The target is the EH domain of increased rDNA silencing protein 4 from Coccidioides immitis.

Target sequence: ERKRYEEVWEANRGVARFGVMHDPNVDQKVIRKSLAYEDLVVDLVVRDIWSRSRLPQAELAKIWKLVSHDAVGMLSREEFVVGMWLIDQCLKGHGLPTNVPKSVWKSVQ

Starting minibinder: SDDELDPEEFPNDKEKTEDAYEVLLLFKKLLYKQYKAAGDTERAKYAKRVYRIAKRKYKKLKKKNQ

Modelled complex:
């Protein structure tokens, strides 16, 4: 389960998943800045992936609130993986917890 | 704003920097190009809308920092 979520994270993190975009109109300084964010998943990508679950958008927003710790508009590997697990819990018919258990966070380290 | 998940309205309202915005705009532009090239007109349209919203916010932040 966790390995499957991490494979989704790896495929979608940063800009590396797109291959190197050699657009001459893109500022190379911005591309270099993006290297500092290469392990994160951008909010638009998260929305695209999480919406495939067909869960209501309001539910997905609650999941985001449960896992997001920093307001850069991206999720870390751990945050993304826990979010995927919460989606699967909802799809299995379980409700969302008030807080993500500490044991869950520890399990994705 | 409503109960929908919108990338620009994600519930976490913590501060973003100019560098974070520049990177976010790059990723949104790359996604738009990818959806357009794949012929996914619905996702391309959505990505373009989100990009334009983020770009307006970025311009506003840059003005504030001058």
């Amino acid at each position: 389960e966790r390995k499957r979520y991490e494979e989704v994270w790896e495929a979608n993190r940063g800009v590396a998943r797109f291959g190197v975009m050699h657009d001459p109109n893109v500022d190379q300084k911005v591309i270099r800045k993006s290297l500092a964010y290469e392990d994160l998943v951008v909010d638009l990508v998260v929305r695209d992936i999480w919406s495939r679950s067909r869960l209501p958008q309001a539910e997905l927003a609650k999941i985001w609130k449960l896992v997001s710790h920093d307001a850069v508009g991206m999720l870390s590997r751990e945050e993304f993986v826990v979010g995927m697990w919460l989606i699967d819990q909802c799809l299995k018919g379980h409700g969302l917890p008030t807080n993500v258990p500490k044991s869950v966070w520890k399990s994705v380290q | 704003s409503d109960d929908e998940l919108d990338p620009e309205e994600f519930p976490n309202d913590k501060e973003k920097t100019e560098d974070a915005y520049e990177v976010l705009l790059l990723f949104k532009k790359l996604l738009y190009k990818q959806y357009k090239a794949a012929g996914d007109t619905e996702r391309a349209k959505y990505a373009k809308r989100v990009y334009r919203i983020a770009k307006r916010k970025y311009k506003k932040l840059k003005k504030k920092n001058q």

All structures and outcomes here are computed predictions, not laboratory measurements.

## Variant 1

Q: Does predicted binding rise after p.Leu5Thr and p.Pro7Leu? Neither binder loop residue has assignable contacts, since the starting design cannot be placed reliably on the target.

A: No, it stays flat. Placement remains uncertain, leaving no contacts to interpret, and the starting design stays the running best.

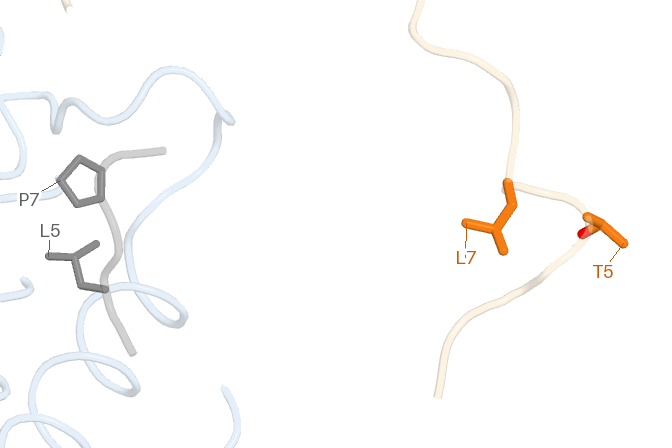
The p.Leu5Thr and p.Pro7Leu sites, with old side chains gray and new ones orange; target residues, blue in close-ups, are too distant to appear. Here and below, any dashes link polar atoms that lie close in one sampled model; the text goes by what most predictions agree on, which may be fewer bonds.

## Variant 2

Q: Would p.Leu26Tyr, p.Phe27Tyr and p.Gln34Glu in helix 1, plus p.Arg43Gln in helix 2, hurt binding? The old residues have no established partners.

A: No, the set is predicted to be essentially neutral and is dropped. The binder still finds no convincing position.

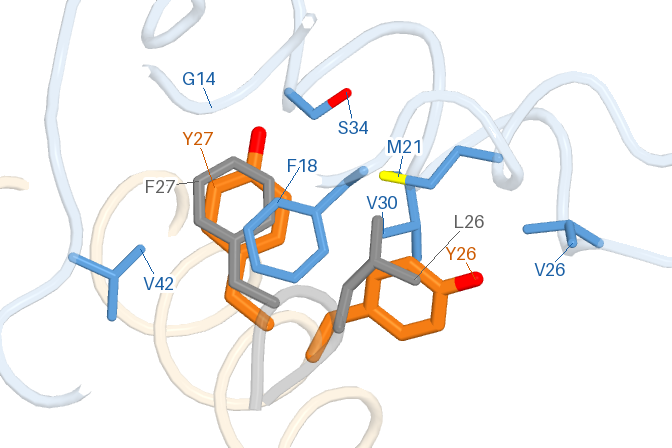
Edits p.Phe27Tyr and p.Leu26Tyr near target Phe18, Val26, Val30 and Val42.

## Variant 3

Q: Judge p.Asn12Ile with p.Lys14Trp, at loop positions whose contacts are unknown: does binding drop?

A: No, predicted binding holds steady. These hydrophobic side chains leave the placement unresolved, and neither is kept.

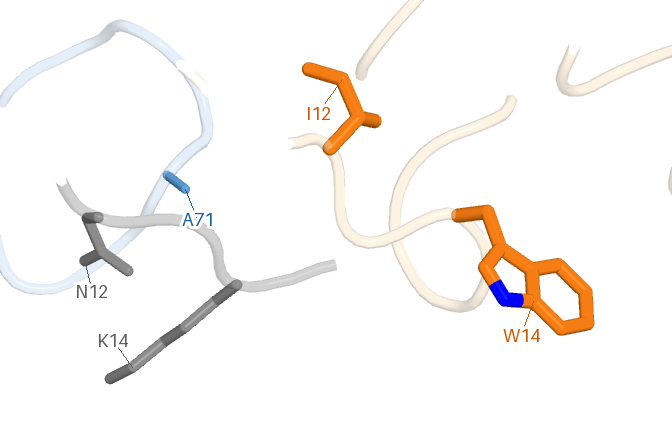
Edits p.Lys14Trp and p.Asn12Ile with target Ala71.

## Variant 4

Q: Would you expect p.Phe27Tyr in helix 1 and p.Lys55Leu in helix 2 to loosen the binder's hold? Neither old residue has defined contacts.

A: No, the modelled hold tightens, and both enter the running best. Binder Tyr27 nestles among target Gly14, Val15, Phe18, Ser34, Val42 and Met74, hydrogen bonding to the Val15 backbone. Binder Leu55 makes no lasting contact. Tyrosine's hydroxyl plausibly anchors the ring in this largely hydrophobic pocket, but the same edit brings no gain within variant 2, so credit belongs to the pair.

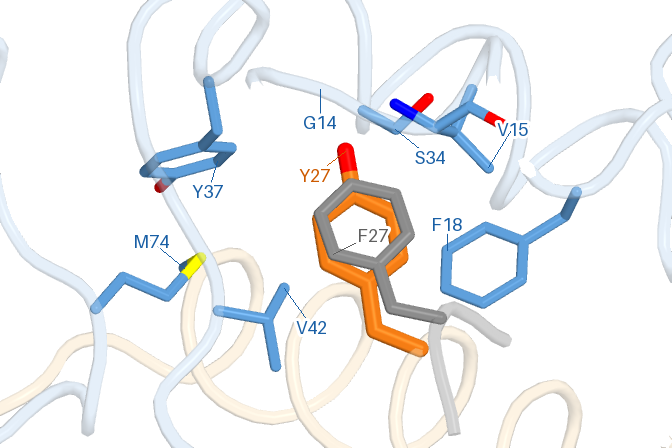
Edit p.Phe27Tyr among target Val15, Phe18, Ser34, Val42 and Met74.

## Variant 5

Q: If the running best acquires p.Asn12Lys, p.Lys16Ser, p.Leu26Tyr and p.Leu30Ile, which way does binding move? In the binder's loop, Asn12 touches target Ala71, while Lys16 hydrogen bonds to that alanine's backbone and touches target Val72. Binder Leu26 meets target Val30 and Ile31; binder Leu30 meets target Phe18 and Val20.

A: Probably nowhere; the prediction stays flat and nothing is kept. The binder shifts, its Lys12 meeting target Asp70 and its Ser16 grazing target Tyr37. Its Tyr26 lies against target Val26 and Val30, and its Ile30 against target Gly19, Val20 and Asp23. Gains and losses seem to cancel.

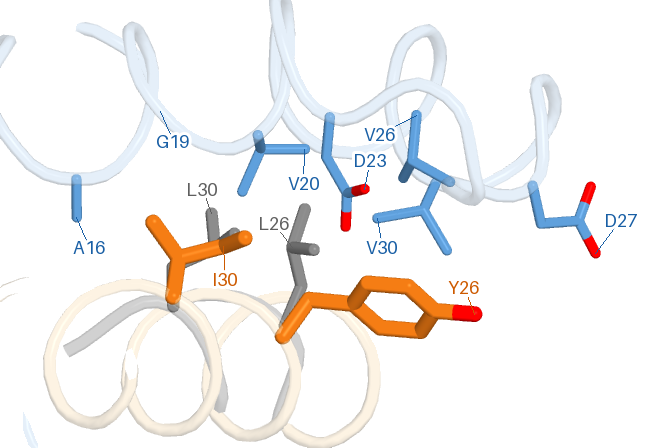
Edits p.Leu30Ile and p.Leu26Tyr near target Val20, Asp23, Val26 and Val30.

## Variant 6

Q: Does binding rise after p.Asp13Asn, at a loop position with no regular target partner?

A: No, computed binding stays level, and the aspartate remains. Binder Asn13 only brushes target Trp64 and Gly73, perhaps too lightly to matter.

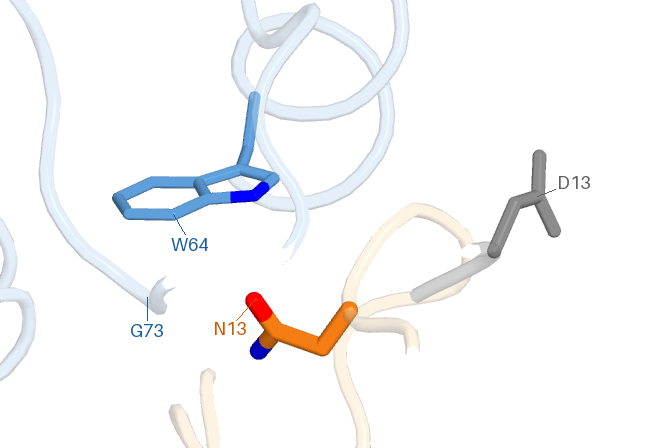
Edit p.Asp13Asn beside target Trp64 and Gly73.

## Variant 7

Q: Before p.Glu15Pro goes on an order sheet, does it hurt binding? This loop glutamate has no persistent target contact.

A: No, it is predicted to help greatly, and it joins the running best. Binder Pro15 merely skims target Ala71 and Val72, but binder Phe10 gains target Trp50, and binder Pro11 gains target Asp43 and Arg47. Proline restricts the backbone, so it may shape the loop to present its neighbours to the target.

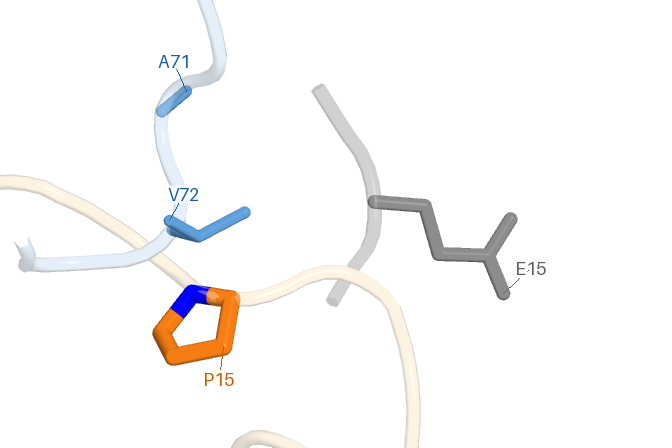
Edit p.Glu15Pro beside target Ala71 and Val72.

## Variant 8

Q: Judge p.Leu30Met with p.Gln34Glu: does binding drop? Both old helix 1 residues touch target Phe18, and the leucine also touches target Val20.

A: No, it holds steady in the model, and the pair is set aside. Binder Met30 retains only target Val20, while binder Glu34 keeps target Phe18 and adds a salt bridge to target Arg17. The charge pair may offset lost packing.

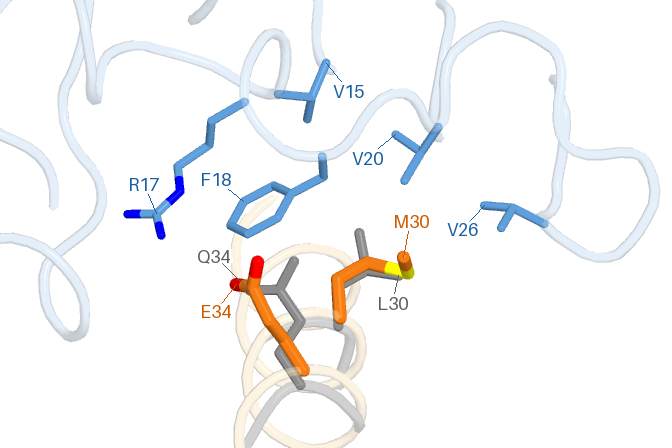
Edits p.Leu30Met and p.Gln34Glu near target Arg17, Phe18 and Val20.

## Variant 9

Q: Would you expect p.Asp13Asn and p.Arg43Asn to loosen the hold? Binder Asp13 now hydrogen bonds to target Trp64 and Ser68 and touches Ala71; binder Arg43, in helix 2, forms a salt bridge with target Asp48.

A: No, the predicted hold is about unchanged, and neither is adopted. Binder Asn13 keeps the bond to target Trp64 and touches Gly73, while binder Asn43 scarcely reaches target Arg47 and Asp48. The lost salt bridge appears dispensable here.

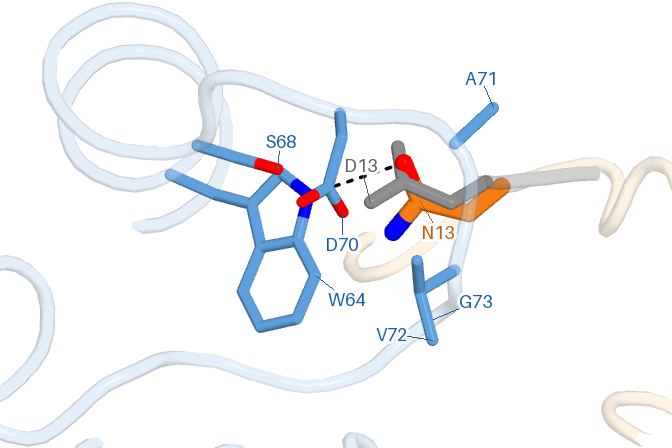
Edit p.Asp13Asn with target Trp64, Ser68 and Gly73.

## Variant 10

Q: Suppose the running best acquires p.Asp2Glu and p.Glu8Asn: where does binding move? In the binder's loop, Asp2 has no stable partner and Glu8 grazes target Ala61.

A: Probably nowhere; computed binding stays flat, and both are discarded. Binder Glu2 remains unengaged and Asn8 grazes the same alanine, suggesting peripheral positions.

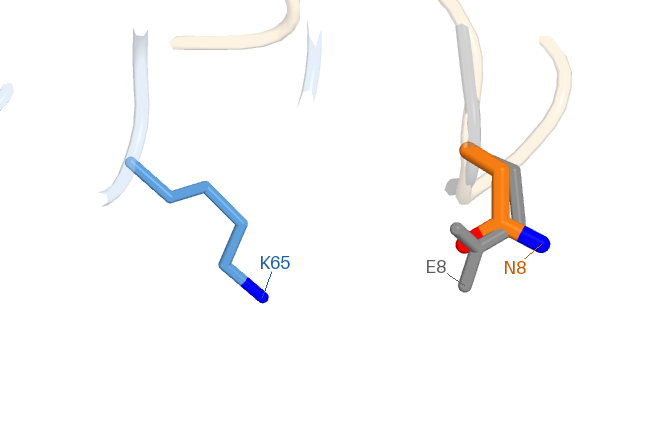
Edit p.Glu8Asn with target Lys65.

## Variant 11

Q: Does binding rise after p.Asn12Ile, p.Asp13Asn, p.Lys28Tyr and p.Gln34Glu? Binder Asn12 now lacks a regular partner, and Asp13 bonds to target Trp64 and Ser68. In helix 1, Lys28 pairs with target Asp43 and touches Leu44; binder Gln34 touches target Phe18.

A: Yes, predicted binding rises, and all four carry forward. Binder Tyr28 hydrogen bonds to target Asp43 and rests against it and Leu44. Binder Glu34 forms a salt bridge with target Arg17, binder Asn13 keeps only the bond to target Ser68, and binder Ile12 stays unengaged. Tyrosine may suit this mixed polar and hydrophobic patch, and the other edits have appeared in neutral variants, but no variant isolates its effect.

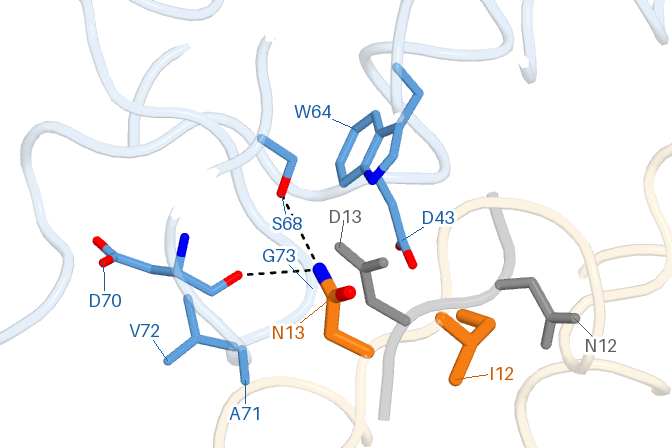
Edits p.Asp13Asn and p.Asn12Ile near target Asp43, Trp64, Ser68 and Ala71.

## Variant 12

Q: Would p.Val23Trp with p.Tyr27Ile, both in helix 1, hurt binding? Binder Val23 touches target Lys33, Ser34 and Tyr37; binder Tyr27 fills its pocket and bonds to the target Val15 backbone.

A: Yes, predicted binding suffers badly, and both are rejected. Binder Ile27 touches only target Val15 and Val42, without the hydrogen bond. Binder Trp23 meets target Ser34, Tyr37, Val42 and Met74, and the binder shifts. An underfilled pocket, an intruding tryptophan or both could be responsible.

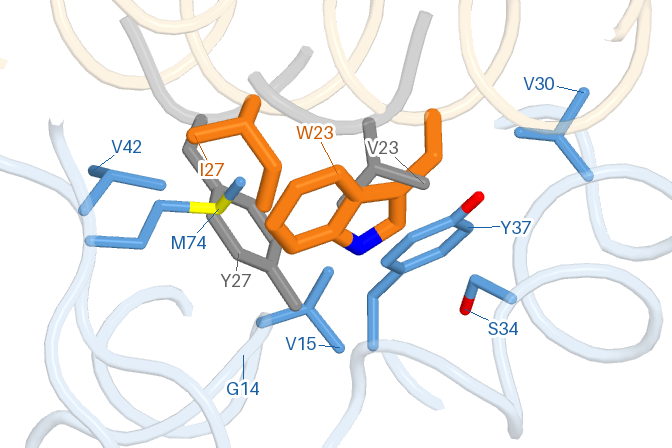
Edits p.Val23Trp and p.Tyr27Ile among target Val15, Tyr37, Val42 and Met74.

## Variant 13

Q: Judge p.Glu4Phe with p.Glu9Trp, replacing loop glutamates that lack lasting contacts: does binding drop?

A: No, modelled binding holds steady, and the running best stands. Binder Phe4 lies against target Val46, Arg47, Trp50, Gln57, Leu60 and Ala61, and binder Trp9 against target Trp64 and Lys65. However, binder Phe10 loses target Arg47 and Trp64, so the new rings may simply replace existing packing.

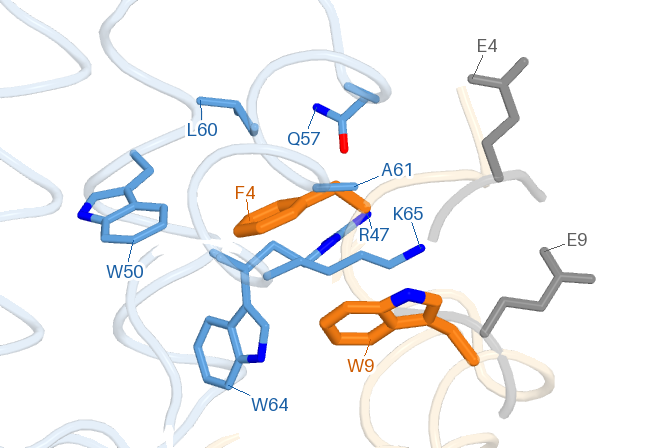
Edits p.Glu4Phe and p.Glu9Trp near target Arg47, Trp50, Trp64 and Lys65.

## Variant 14

Q: Would you expect p.Asn13Tyr and p.Tyr46Glu to loosen the hold? Binder Asn13 bonds to target Ser68; binder Tyr46, in helix 2, leans on target Leu44 and Arg47.

A: Yes, the predicted hold loosens sharply, so neither is kept. Binder Tyr13 touches target Trp64, Ala71 and Gly73 but loses the hydrogen bond. Binder Glu46 leaves target Leu44 and pairs with target Arg47, which loses its salt bridge to binder Glu42. That may sacrifice hydrophobic cover merely to swap charge partners, though either edit could cause the decline.

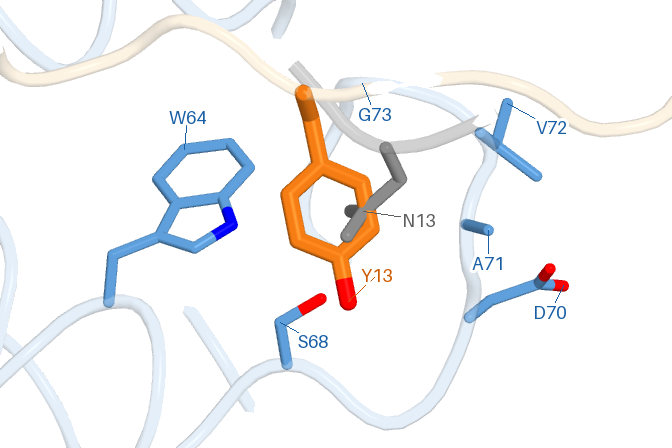
Edit p.Asn13Tyr beside target Trp64, Ser68, Ala71 and Gly73.

## Variant 15

Q: If the running best acquires p.Asn13Asp, p.Tyr27Leu, p.Glu34Gln and p.Val50Leu, which way does binding move? The old residues engage, respectively, target Ser68, the Val15 pocket, Arg17 and Leu44.

A: Slightly downward, the model predicts, and the set is dropped. Binder Leu27 keeps much of the pocket packing without the backbone bond, and binder Gln34 loses the salt bridge. Binder Leu50 still touches target Leu44, while binder Asp13 bonds to target Trp64 and Ser68. Retained packing and the extra loop bond may cushion the losses.

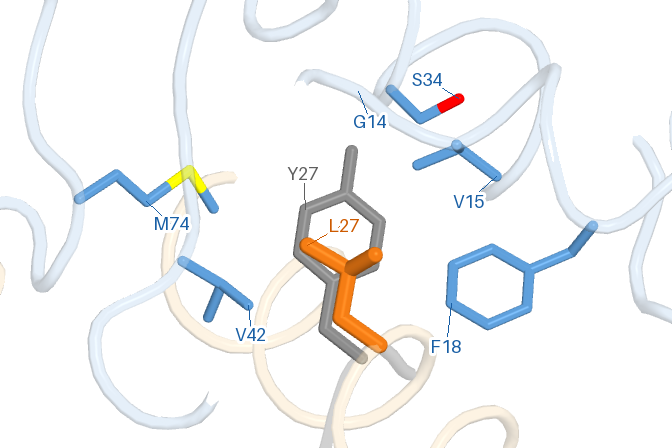
Edit p.Tyr27Leu among target Val15, Phe18, Val42 and Met74.

## Variant 16

Q: Does binding rise after p.Ile12Thr, at a loop position without a consistent partner?

A: No, predicted binding stays flat, and isoleucine remains. Binder Thr12 only brushes target Asp43, suggesting that this position contributes little.

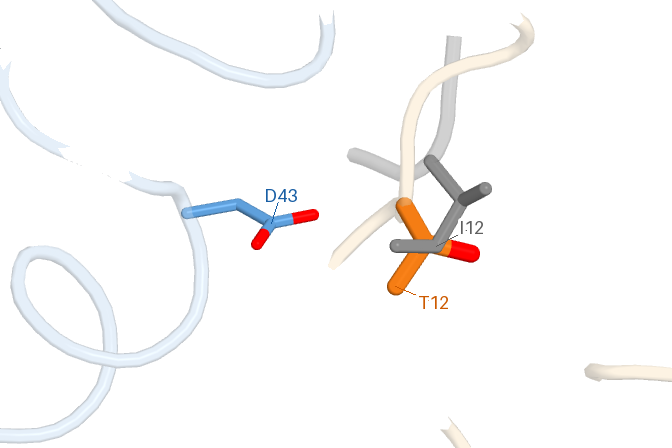
Edit p.Ile12Thr with target Asp43.

## The overall best

Variant 11 is the overall best, predicted to bind far better than the start. It carries p.Asn12Ile, p.Asp13Asn, p.Glu15Pro, p.Phe27Tyr, p.Lys28Tyr, p.Gln34Glu and p.Lys55Leu.

Final sequence: SDDELDPEEFPINKPKTEDAYEVLLLYYKLLYKEYKAAGDTERAKYAKRVYRIALRKYKKLKKKNQ

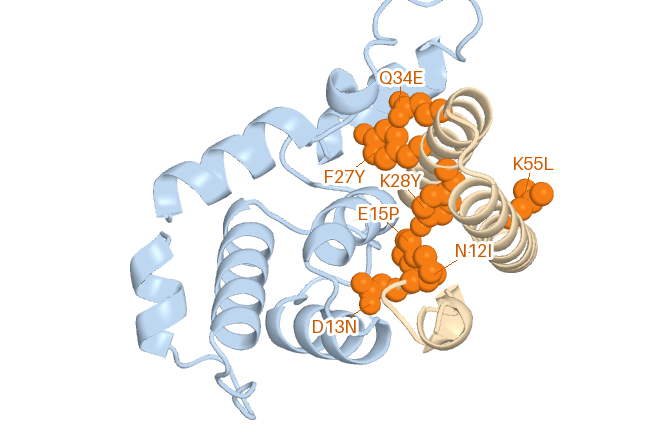
The final complex, with the target pale blue, the binder pale orange and side chains that differ from the start as orange spheres.

## What this target wants

The predictions favor a hydrophobic helix 1 face centred on binder Tyr27, whose ring sits among target Val15, Phe18, Val42 and Met74 and whose hydroxyl can reach the backbone. Binder Val23, Leu24, Leu26, Leu30 and Leu31 extend that face, while binder Tyr28, Tyr46 and Val50 cover target Leu44. Acidic binder residues meet the surrounding positive charges: Asp19 and Glu22 with target Lys33, Glu34 with target Arg17, and Glu42 with target Arg47.

In the binder's loop, they favor Pro15, the only edit to give a large gain alone, alongside Phe10 against target Trp64 and a small hydrogen bonding residue at 13. Extra loop aromatics bring no predicted benefit. The combinations to avoid are a bulky residue at binder position 23 with loss of Tyr27, and a large ring at 13 with an acid replacing Tyr46.